Engineer: The target is a WG repeat-containing protein from Psychrobacter: MNTVIKTAATLTLALTCLSLTIPASATLKSFSNDDACGFKNEKGQVVVPAKYDFCGDISDGMAYVGKSANNPDKDAYYTGYINESGKLVIPVKLNTQMFYPNIIFRDFHEGVVAVYKDGPMGEDGKYGYMNKAGKLVLPYQYQKAGDFNKARAVVCKNDKCGVIDKSGKTVIPFKFNDLEDYSDGLAKFSTEPWGQGKSGFIDTNGKVVVSARWDAAMPFSQGLAAVRVGDYENGKWGIINKTGKVIVTPIYDNAYIEPEGDAMDVDGGVYENGTINMYNVGNNGSVTRYTLNTQGKVIKKKVFSDWYEAQADLYR

The starting design is a 64-residue minibinder: MTKKQRIHLFFKAFNKYQKYYGFILSGDQIPAFNKALKEYLDNPDADPYKVAREFIRKYRFGRR

Co-folded model of the target and the binder:
Amino acid sequence: MNTVIKTAATLTLALTCLSLTIPASATLKSFSNDDACGFKNEKGQVVVPAKYDFCGDISDGMAYVGKSANNPDKDAYYTGYINESGKLVIPVKLNTQMFYPNIIFRDFHEGVVAVYKDGPMGEDGKYGYMNKAGKLVLPYQYQKAGDFNKARAVVCKNDKCGVIDKSGKTVIPFKFNDLEDYSDGLAKFSTEPWGQGKSGFIDTNGKVVVSARWDAAMPFSQGLAAVRVGDYENGKWGIINKTGKVIVTPIYDNAYIEPEGDAMDVDGGVYENGTINMYNVGNNGSVTRYTLNTQGKVIKKKVFSDWYEAQADLYR
Amino acid sequence: MTKKQRIHLFFKAFNKYQKYYGFILSGDQIPAFNKALKEYLDNPDADPYKVAREFIRKYRFGRR
Repeated sequence: MNTVIKTAATLTLALTCLSLTIPASATLKSFSNDDACGFKNEKGQVVVPAKYDFCGDISDGMAYVGKSANNPDKDAYYTGYINESGKLVIPVKLNTQMFYPNIIFRDFHEGVVAVYKDGPMGEDGKYGYMNKAGKLVLPYQYQKAGDFNKARAVVCKNDKCGVIDKSGKTVIPFKFNDLEDYSDGLAKFSTEPWGQGKSGFIDTNGKVVVSARWDAAMPFSQGLAAVRVGDYENGKWGIINKTGKVIVTPIYDNAYIEPEGDAMDVDGGVYENGTINMYNVGNNGSVTRYTLNTQGKVIKKKVFSDWYEAQADLYR
Repeated sequence: MTKKQRIHLFFKAFNKYQKYYGFILSGDQIPAFNKALKEYLDNPDADPYKVAREFIRKYRFGRR
């Protein structure tokens, strides 16, 4: 009996990648009705019904959603995440805090989100990092955990701050008493814990480029930062560049408005669109707003009867 | 406003000012944060934006 040898022709298909313009990750926008929030697409169609108590914005293709416990005896809150299409990818079950409030809502950056877990009796809680699959990829170990930017995050451990990469490897040694997120390539450090003492700035290599001499500092923006000399009550604000050179002598009472109302996601203390506002308060309570350019020159001046009028002007 | 609405407004305000100031809430600050939130919730006239802003400015600017 003859054995038939079958030659199988292997068909190899060369798949050409379809060149598609993928929309930006921020195609969904949150909306609220009376007691709930959901998400709509750019056509205004509801993609996620208003069924959550808390809704964030899309960040790195994910948005947080939250619910309170349906139990009047528990002040408990649960966090989950939807993707860009409105699919719940991380279930609304994240509750690693035992005490009120439960879970600080954080955004995804560079594939991960900082997550917080309470310690015993609500003390000595720690941050870790979770991926988009809901897996803890860096264990709960950090007292302070910043967002990843350019594959770096500011973290604090054992009362010292440094910088890690995405694998948790130390890039800048844990030697600062406090450290805040990088803005415009520089991060504020403080000589005492909790942002206390004097402020200076480090670069992305951990080099001190602005020595610790300022009593307060705003984040760098457009190459400049507002800094204070003196205490909160009597201190004066000026402006420095990224080498710590004084561009504007500290002569202003405030680098930000002192708002009195509920509508104040405004403004103060950073350069935007080539300008910053600085403020002086007169003995009669009048407020003078000075608009400065990036060379530190006053280009506009306006006087208001009080902080309320100065604040109201920002919305006209 | 309901308690849930007031909590929602506070976290919206806090997250906004946290991003604006580049503030990173430390685990050591959670007891103080919870105290500020409880005081806010116990005062129905309290402004969530003012409370969140004052908390962050204290630790970002050294309000002393």

How does it sit?

Analyst: The structures and changes in binding described here are all computed, not measured. The binder has three helices. In the first, Lys4 pairs with target Asp53, while Ile7 and Phe11 rest against target Phe54 and Phe105. In the following loop, Ile24 nestles against target Lys144, Ala145, Gly146 and Val154. The second helix brings Ile30 to target Ile104 and Tyr116, and the third sets Phe61 against target Met218.

Engineer: The first trial gives the binder serine in place of Asn34 and leucine in place of Arg63. What happens?

Analyst: The pair is predicted to be harmless, with no gain. Binder position 34 only grazes the target either way, and leucine keeps arginine's contact with target Tyr232. The starting design remains the parent, the best so far.

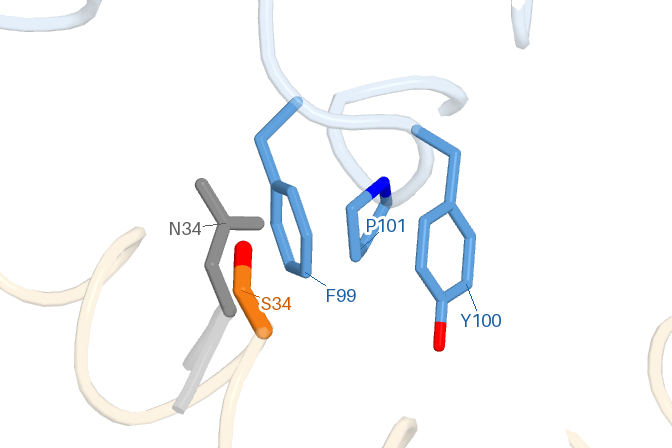
Serine (orange) in place of binder Asn34 (gray), with target Phe99, Tyr100 and Pro101 in blue. Only one of the repeated predictions is pictured each time, with dashes for its possible hydrogen bonds; the text counts only contacts that most of the models share.

Engineer: What about asparagine in place of Leu25 and valine in place of Ile30?

Analyst: That is expected to reduce affinity, so the parent stays. Binder Leu25 touches target Ile104, whereas asparagine hydrogen-bonds to the backbone of target Asp181, and the pose shifts. Valine retains isoleucine's partners, so losing the hydrophobic leucine may be the cost.

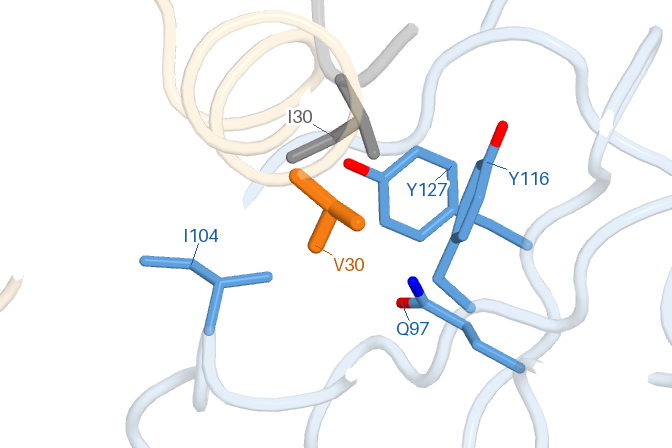
Valine in place of binder Ile30, the old binder overlaid on the new pose, near target Ile104, Tyr116 and Tyr127.

Engineer: And valine in place of Ile30 with arginine in place of Glu54?

Analyst: This is predicted to strengthen binding, and both mutations enter the parent. Binder Glu54 has no stable partner, but arginine forms a salt bridge with target Glu258. Valine keeps target Tyr116 and loses Ile104. Reversing the charge near an acidic residue plausibly helps, though its effect isn't isolated.

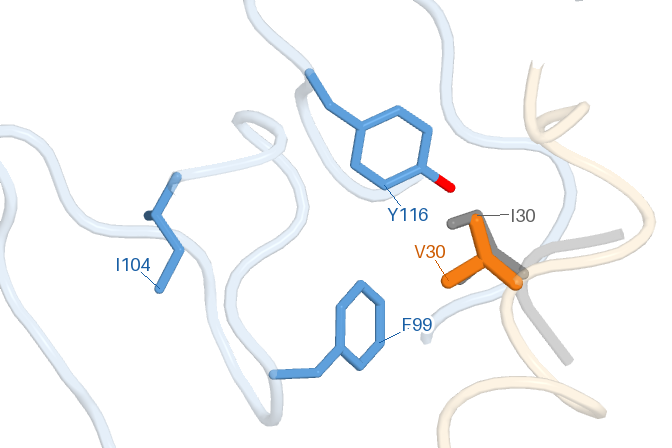
Valine in place of binder Ile30, with target Phe99, Ile104 and Tyr116.

Engineer: How do tyrosine in place of Phe14 and isoleucine in place of Phe33 fare?

Analyst: They are computed to be unfavorable and are dropped. Neither position holds a lasting target contact before or after, so direct contacts don't explain the result.

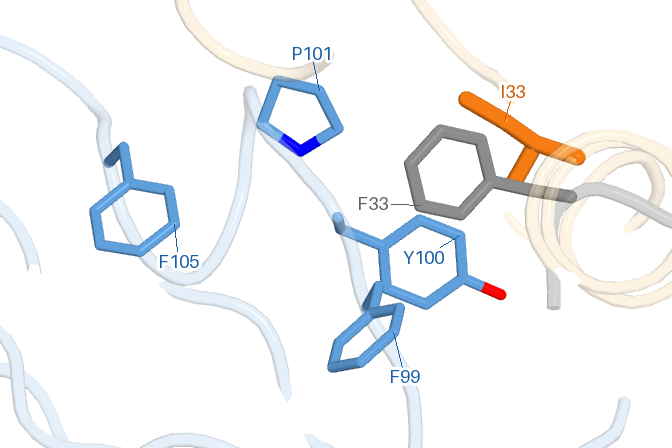
Isoleucine in place of binder Phe33, with target Phe99, Tyr100, Pro101 and Phe105.

Engineer: Serine in place of His8, and lysine in place of Tyr20?

Analyst: Together they are expected to enhance affinity, and both carry forward. Binder Tyr20 lies against target Met218, Asp267 and Val270. Lysine keeps Val270 and forms salt bridges with target Asp267 and Glu272, suggesting that this acidic patch suits a positive charge. Serine touches target Cys55 more lightly than histidine does, and its share is unclear.

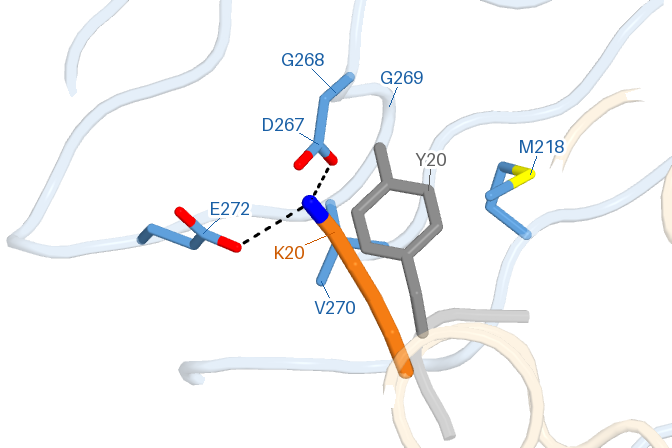
Lysine in place of binder Tyr20, with target Asp267, Val270 and Glu272.

Engineer: What comes of serine in place of Tyr17 and glutamate in place of Gly62?

Analyst: This trial is predicted to weaken binding, so neither is kept. Binder Tyr17 touches and hydrogen-bonds to target Asp267, which serine seems too short to reach. Glutamate preserves glycine's backbone hydrogen bond to target Gln196.

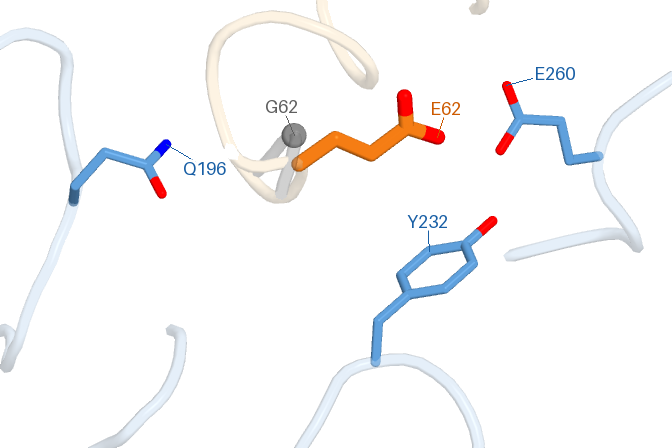
Glutamate in place of binder Gly62, with target Gln196, Tyr232 and Glu260.

Engineer: Threonine in place of Ile24, with isoleucine in place of Phe61?

Analyst: The combination is predicted to be harmful, and the parent stands. Threonine still meets target Lys144 through Gly146 but loses Val154, Glu180 and Asp181. Binder position 61 trades target Ala216, Met218 and Ile257 for Trp237. Both smaller side chains may fill their sites less well.

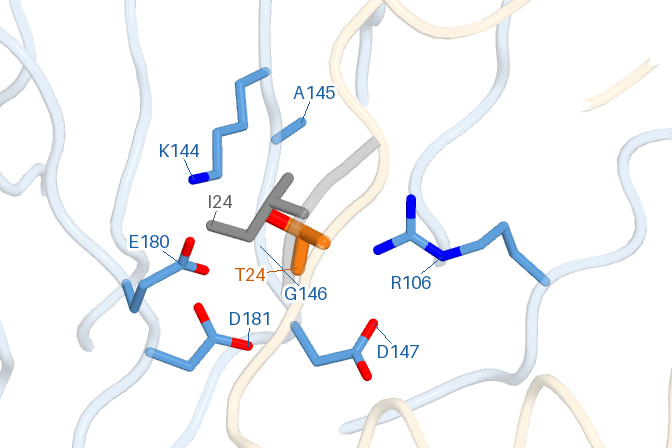
Threonine in place of binder Ile24, with target Lys144, Ala145, Gly146 and Asp181.

Engineer: What about glutamine in place of Lys3 and glycine in place of Lys20?

Analyst: They are expected to reduce affinity sharply and are discarded. Glutamine loses the salt bridge to target Asp75, and glycine loses those to target Asp267 and Glu272. Lost charge pairing is a likely cause, and glycine may also loosen the helix.

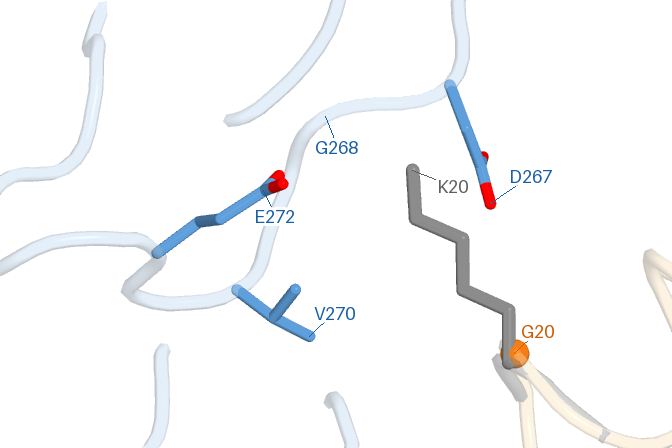
Glycine in place of binder Lys20, with target Asp267, Val270 and Glu272.

Engineer: And tryptophan in place of Lys4 with arginine in place of Lys20?

Analyst: These are computed to be neutral, leaving the parent unchanged. Arginine reproduces lysine's salt bridges to target Asp267 and Glu272. Tryptophan gives up the bridge to target Asp53 but adds contact with target Ser68 and Tyr77, perhaps an even exchange.

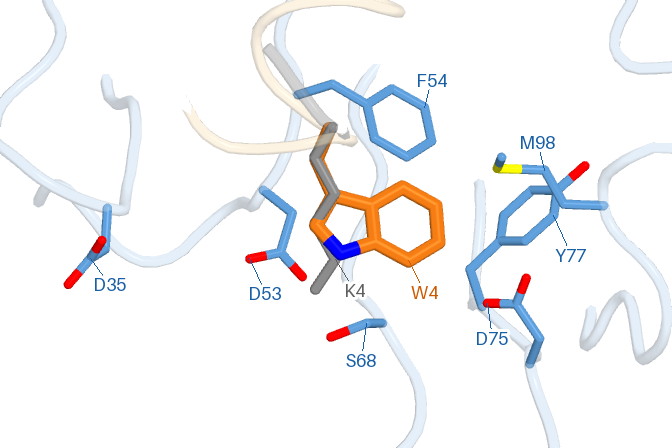
Tryptophan in place of binder Lys4, with target Asp53, Phe54, Ser68 and Tyr77.

Engineer: How about tryptophan in place of Ile24 and phenylalanine in place of Gly27?

Analyst: That is predicted to be very harmful, and neither is adopted. In the parent, Ile24 is closely surrounded, and the Gly27 backbone hydrogen-bonds to target Tyr116 and Gln143. The mutant cannot be placed reliably, so its contacts are unknown, but large rings may simply not fit.

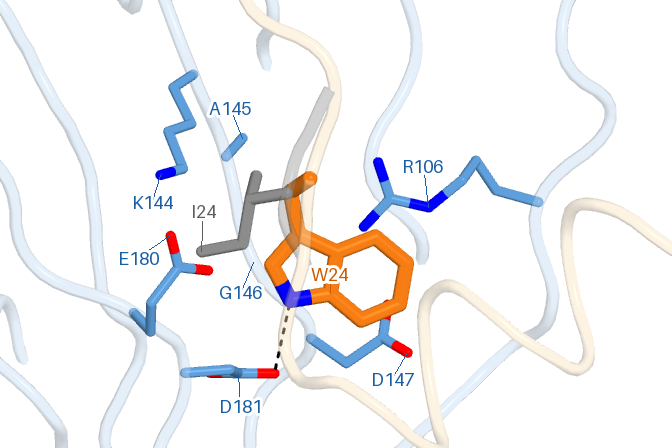
Tryptophan in place of binder Ile24, with target Lys144, Gly146, Glu180 and Asp181.

Engineer: Asparagine in place of Lys20, and histidine in place of Gly22?

Analyst: The pair is computed to be strongly unfavorable, so the parent stays. Histidine keeps glycine's backbone bond to target Asp181 and adds hydrogen bonds to target Tyr182 and Ser183. Asparagine, short and neutral, forfeits lysine's salt bridges, which may outweigh those additions.

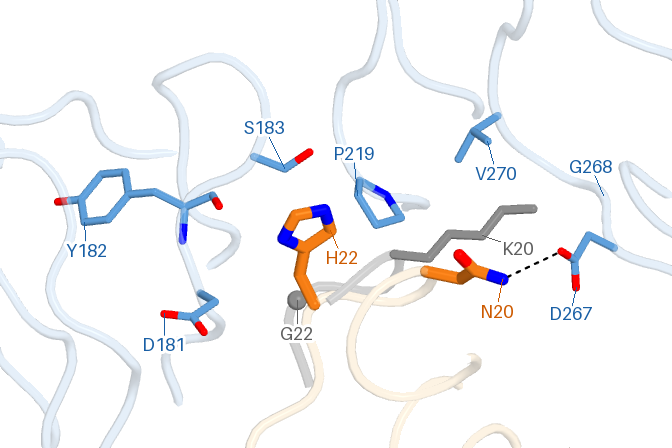
Histidine in place of binder Gly22 and asparagine in place of Lys20, with target Asp181, Ser183 and Asp267.

Engineer: What do isoleucine in place of Gln29 and tyrosine in place of Phe33 do?

Analyst: They are predicted to weaken binding greatly and are dropped. Local contacts don't explain it: both old residues merely brush the target, while isoleucine settles against target Trp194 and tyrosine hydrogen-bonds to the backbone of target Ile103. Elsewhere, binder Lys20 and Tyr21 lose target Val270. Both trials replacing binder Phe33 fare worse, so it may support the fold.

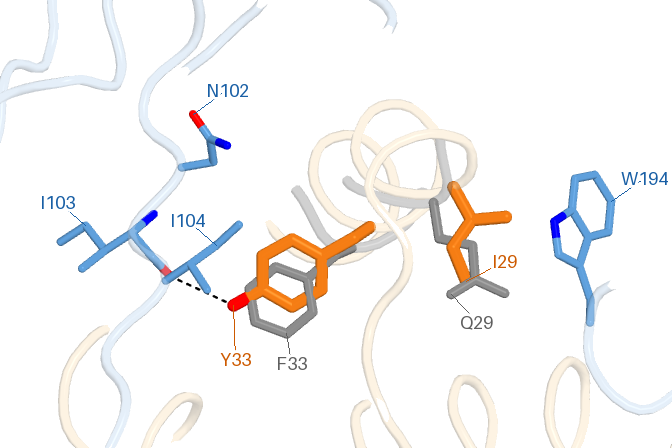
Tyrosine in place of binder Phe33 and isoleucine in place of Gln29, with target Ile103, Ile104 and Trp194.

Engineer: Valine in place of Arg57, with tyrosine in place of Arg63?

Analyst: Affinity is expected to stay about level, and the parent is retained. Valine exchanges a salt bridge with target Asp265 for contact with target Tyr256. Tyrosine loses arginine's hold on target Tyr232, Glu233 and Glu260. Apparently some salt bridges are dispensable.

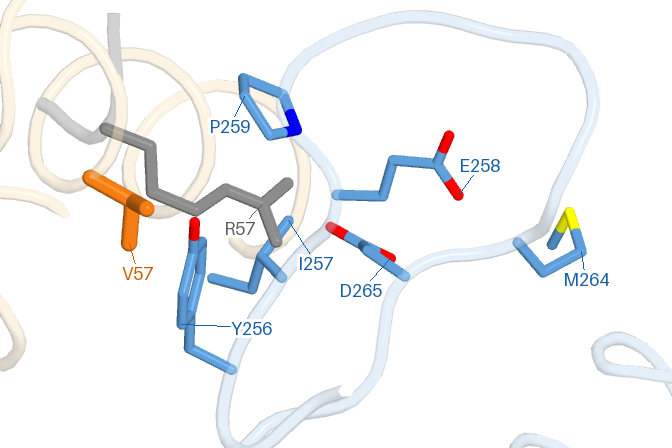
Valine in place of binder Arg57, with target Tyr256, Glu258 and Asp265.

Engineer: And serine in place of Asp28 with lysine in place of Arg53?

Analyst: These mutations are predicted to be helpful, and both join the parent. Their own contacts don't show why: serine has less contact with target Trp194, and lysine touches target Asp265 without arginine's salt bridge or hydrogen bond. The benefit may be indirect, as binder Val30 gains target Asn102 and binder Asn34 gains target Ile103. Shedding a negative charge could also suit this acidic surface.

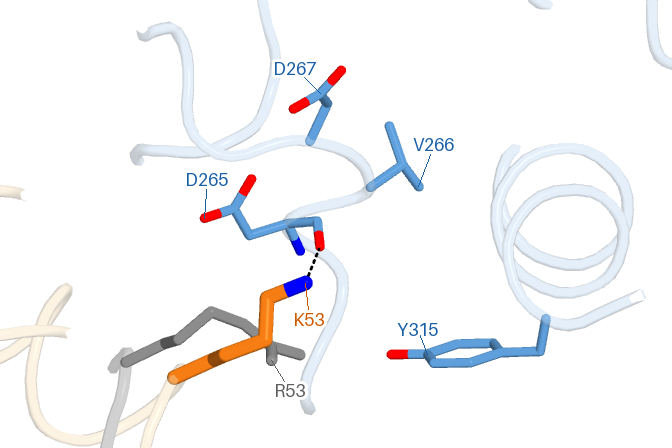
Lysine in place of binder Arg53, with target Asp265, Val266 and Asp267.

Engineer: What about isoleucine in place of Phe11 and glutamine in place of Tyr59?

Analyst: This trial is expected to reduce affinity substantially, so neither carries forward. Binder Phe11 spans target Ile103, Ile104 and Phe105. Isoleucine misses Ile104, and binder Lys4 and Ser8 lose target Phe54. Binder position 59 has little contact either way, which points toward the missing ring at position 11.

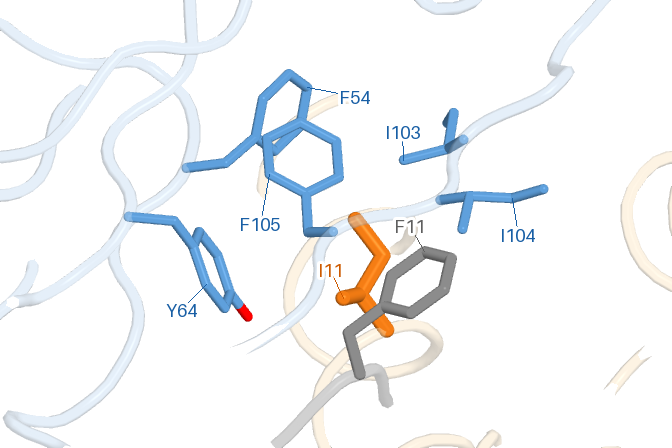
Isoleucine in place of binder Phe11, with target Phe54, Ile103, Ile104 and Phe105.

Engineer: Tryptophan in place of Lys20, and leucine in place of Arg64?

Analyst: They are computed to be highly unfavorable and are not kept. Tryptophan touches target Val270 and Glu272 but cannot form lysine's salt bridge with the latter. Binder position 64 has no settled partner before or after, so the lost charge at position 20 is the likelier cause.

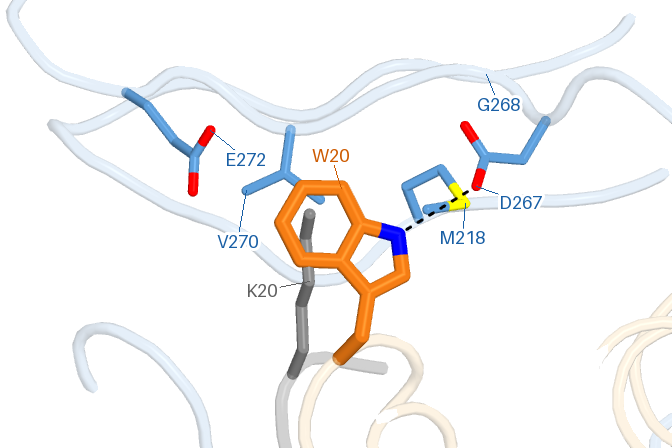
Tryptophan in place of binder Lys20, with target Met218, Val270 and Glu272.

Engineer: Which design is best overall?

Analyst: The one from trial 14: MTKKQRISLFFKAFNKYQKKYGFILSGSQVPAFNKALKEYLDNPDADPYKVAKRFIRKYRFGRR

It carries serine in place of His8, lysine in place of Tyr20, serine in place of Asp28, valine in place of Ile30, lysine in place of Arg53 and arginine in place of Glu54. Together these are predicted to strengthen binding greatly over the start, with a confidently modelled interface.

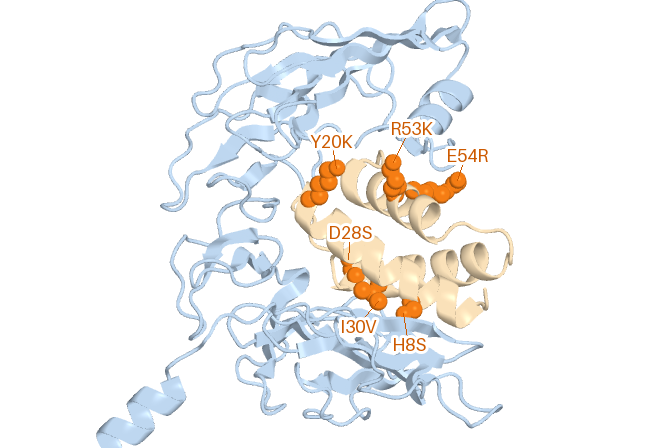
The final complex, with the target pale blue, the binder pale orange and the changed side chains as orange spheres.

Engineer: What does this target want from a binder?

Analyst: The predictions favor snug hydrophobic contacts plus well-placed positive charge, although paired mutations make each position's role an inference. At binder position 20, they favor lysine or arginine reaching the acidic patch around target Glu272. They also favor phenylalanine at binder position 11 against target Ile103 through Phe105, and isoleucine at binder position 24 beside target Lys144 through Gly146. Binder Tyr17, Leu25, Gly27 and Phe33 appear worth keeping, while positions 4, 34, 57 and 63 tolerate the replacements tried.

The predictions disfavor uncharged residues at binder position 20, smaller side chains at 11, 24 and 61, and bulky rings at 24 and 27.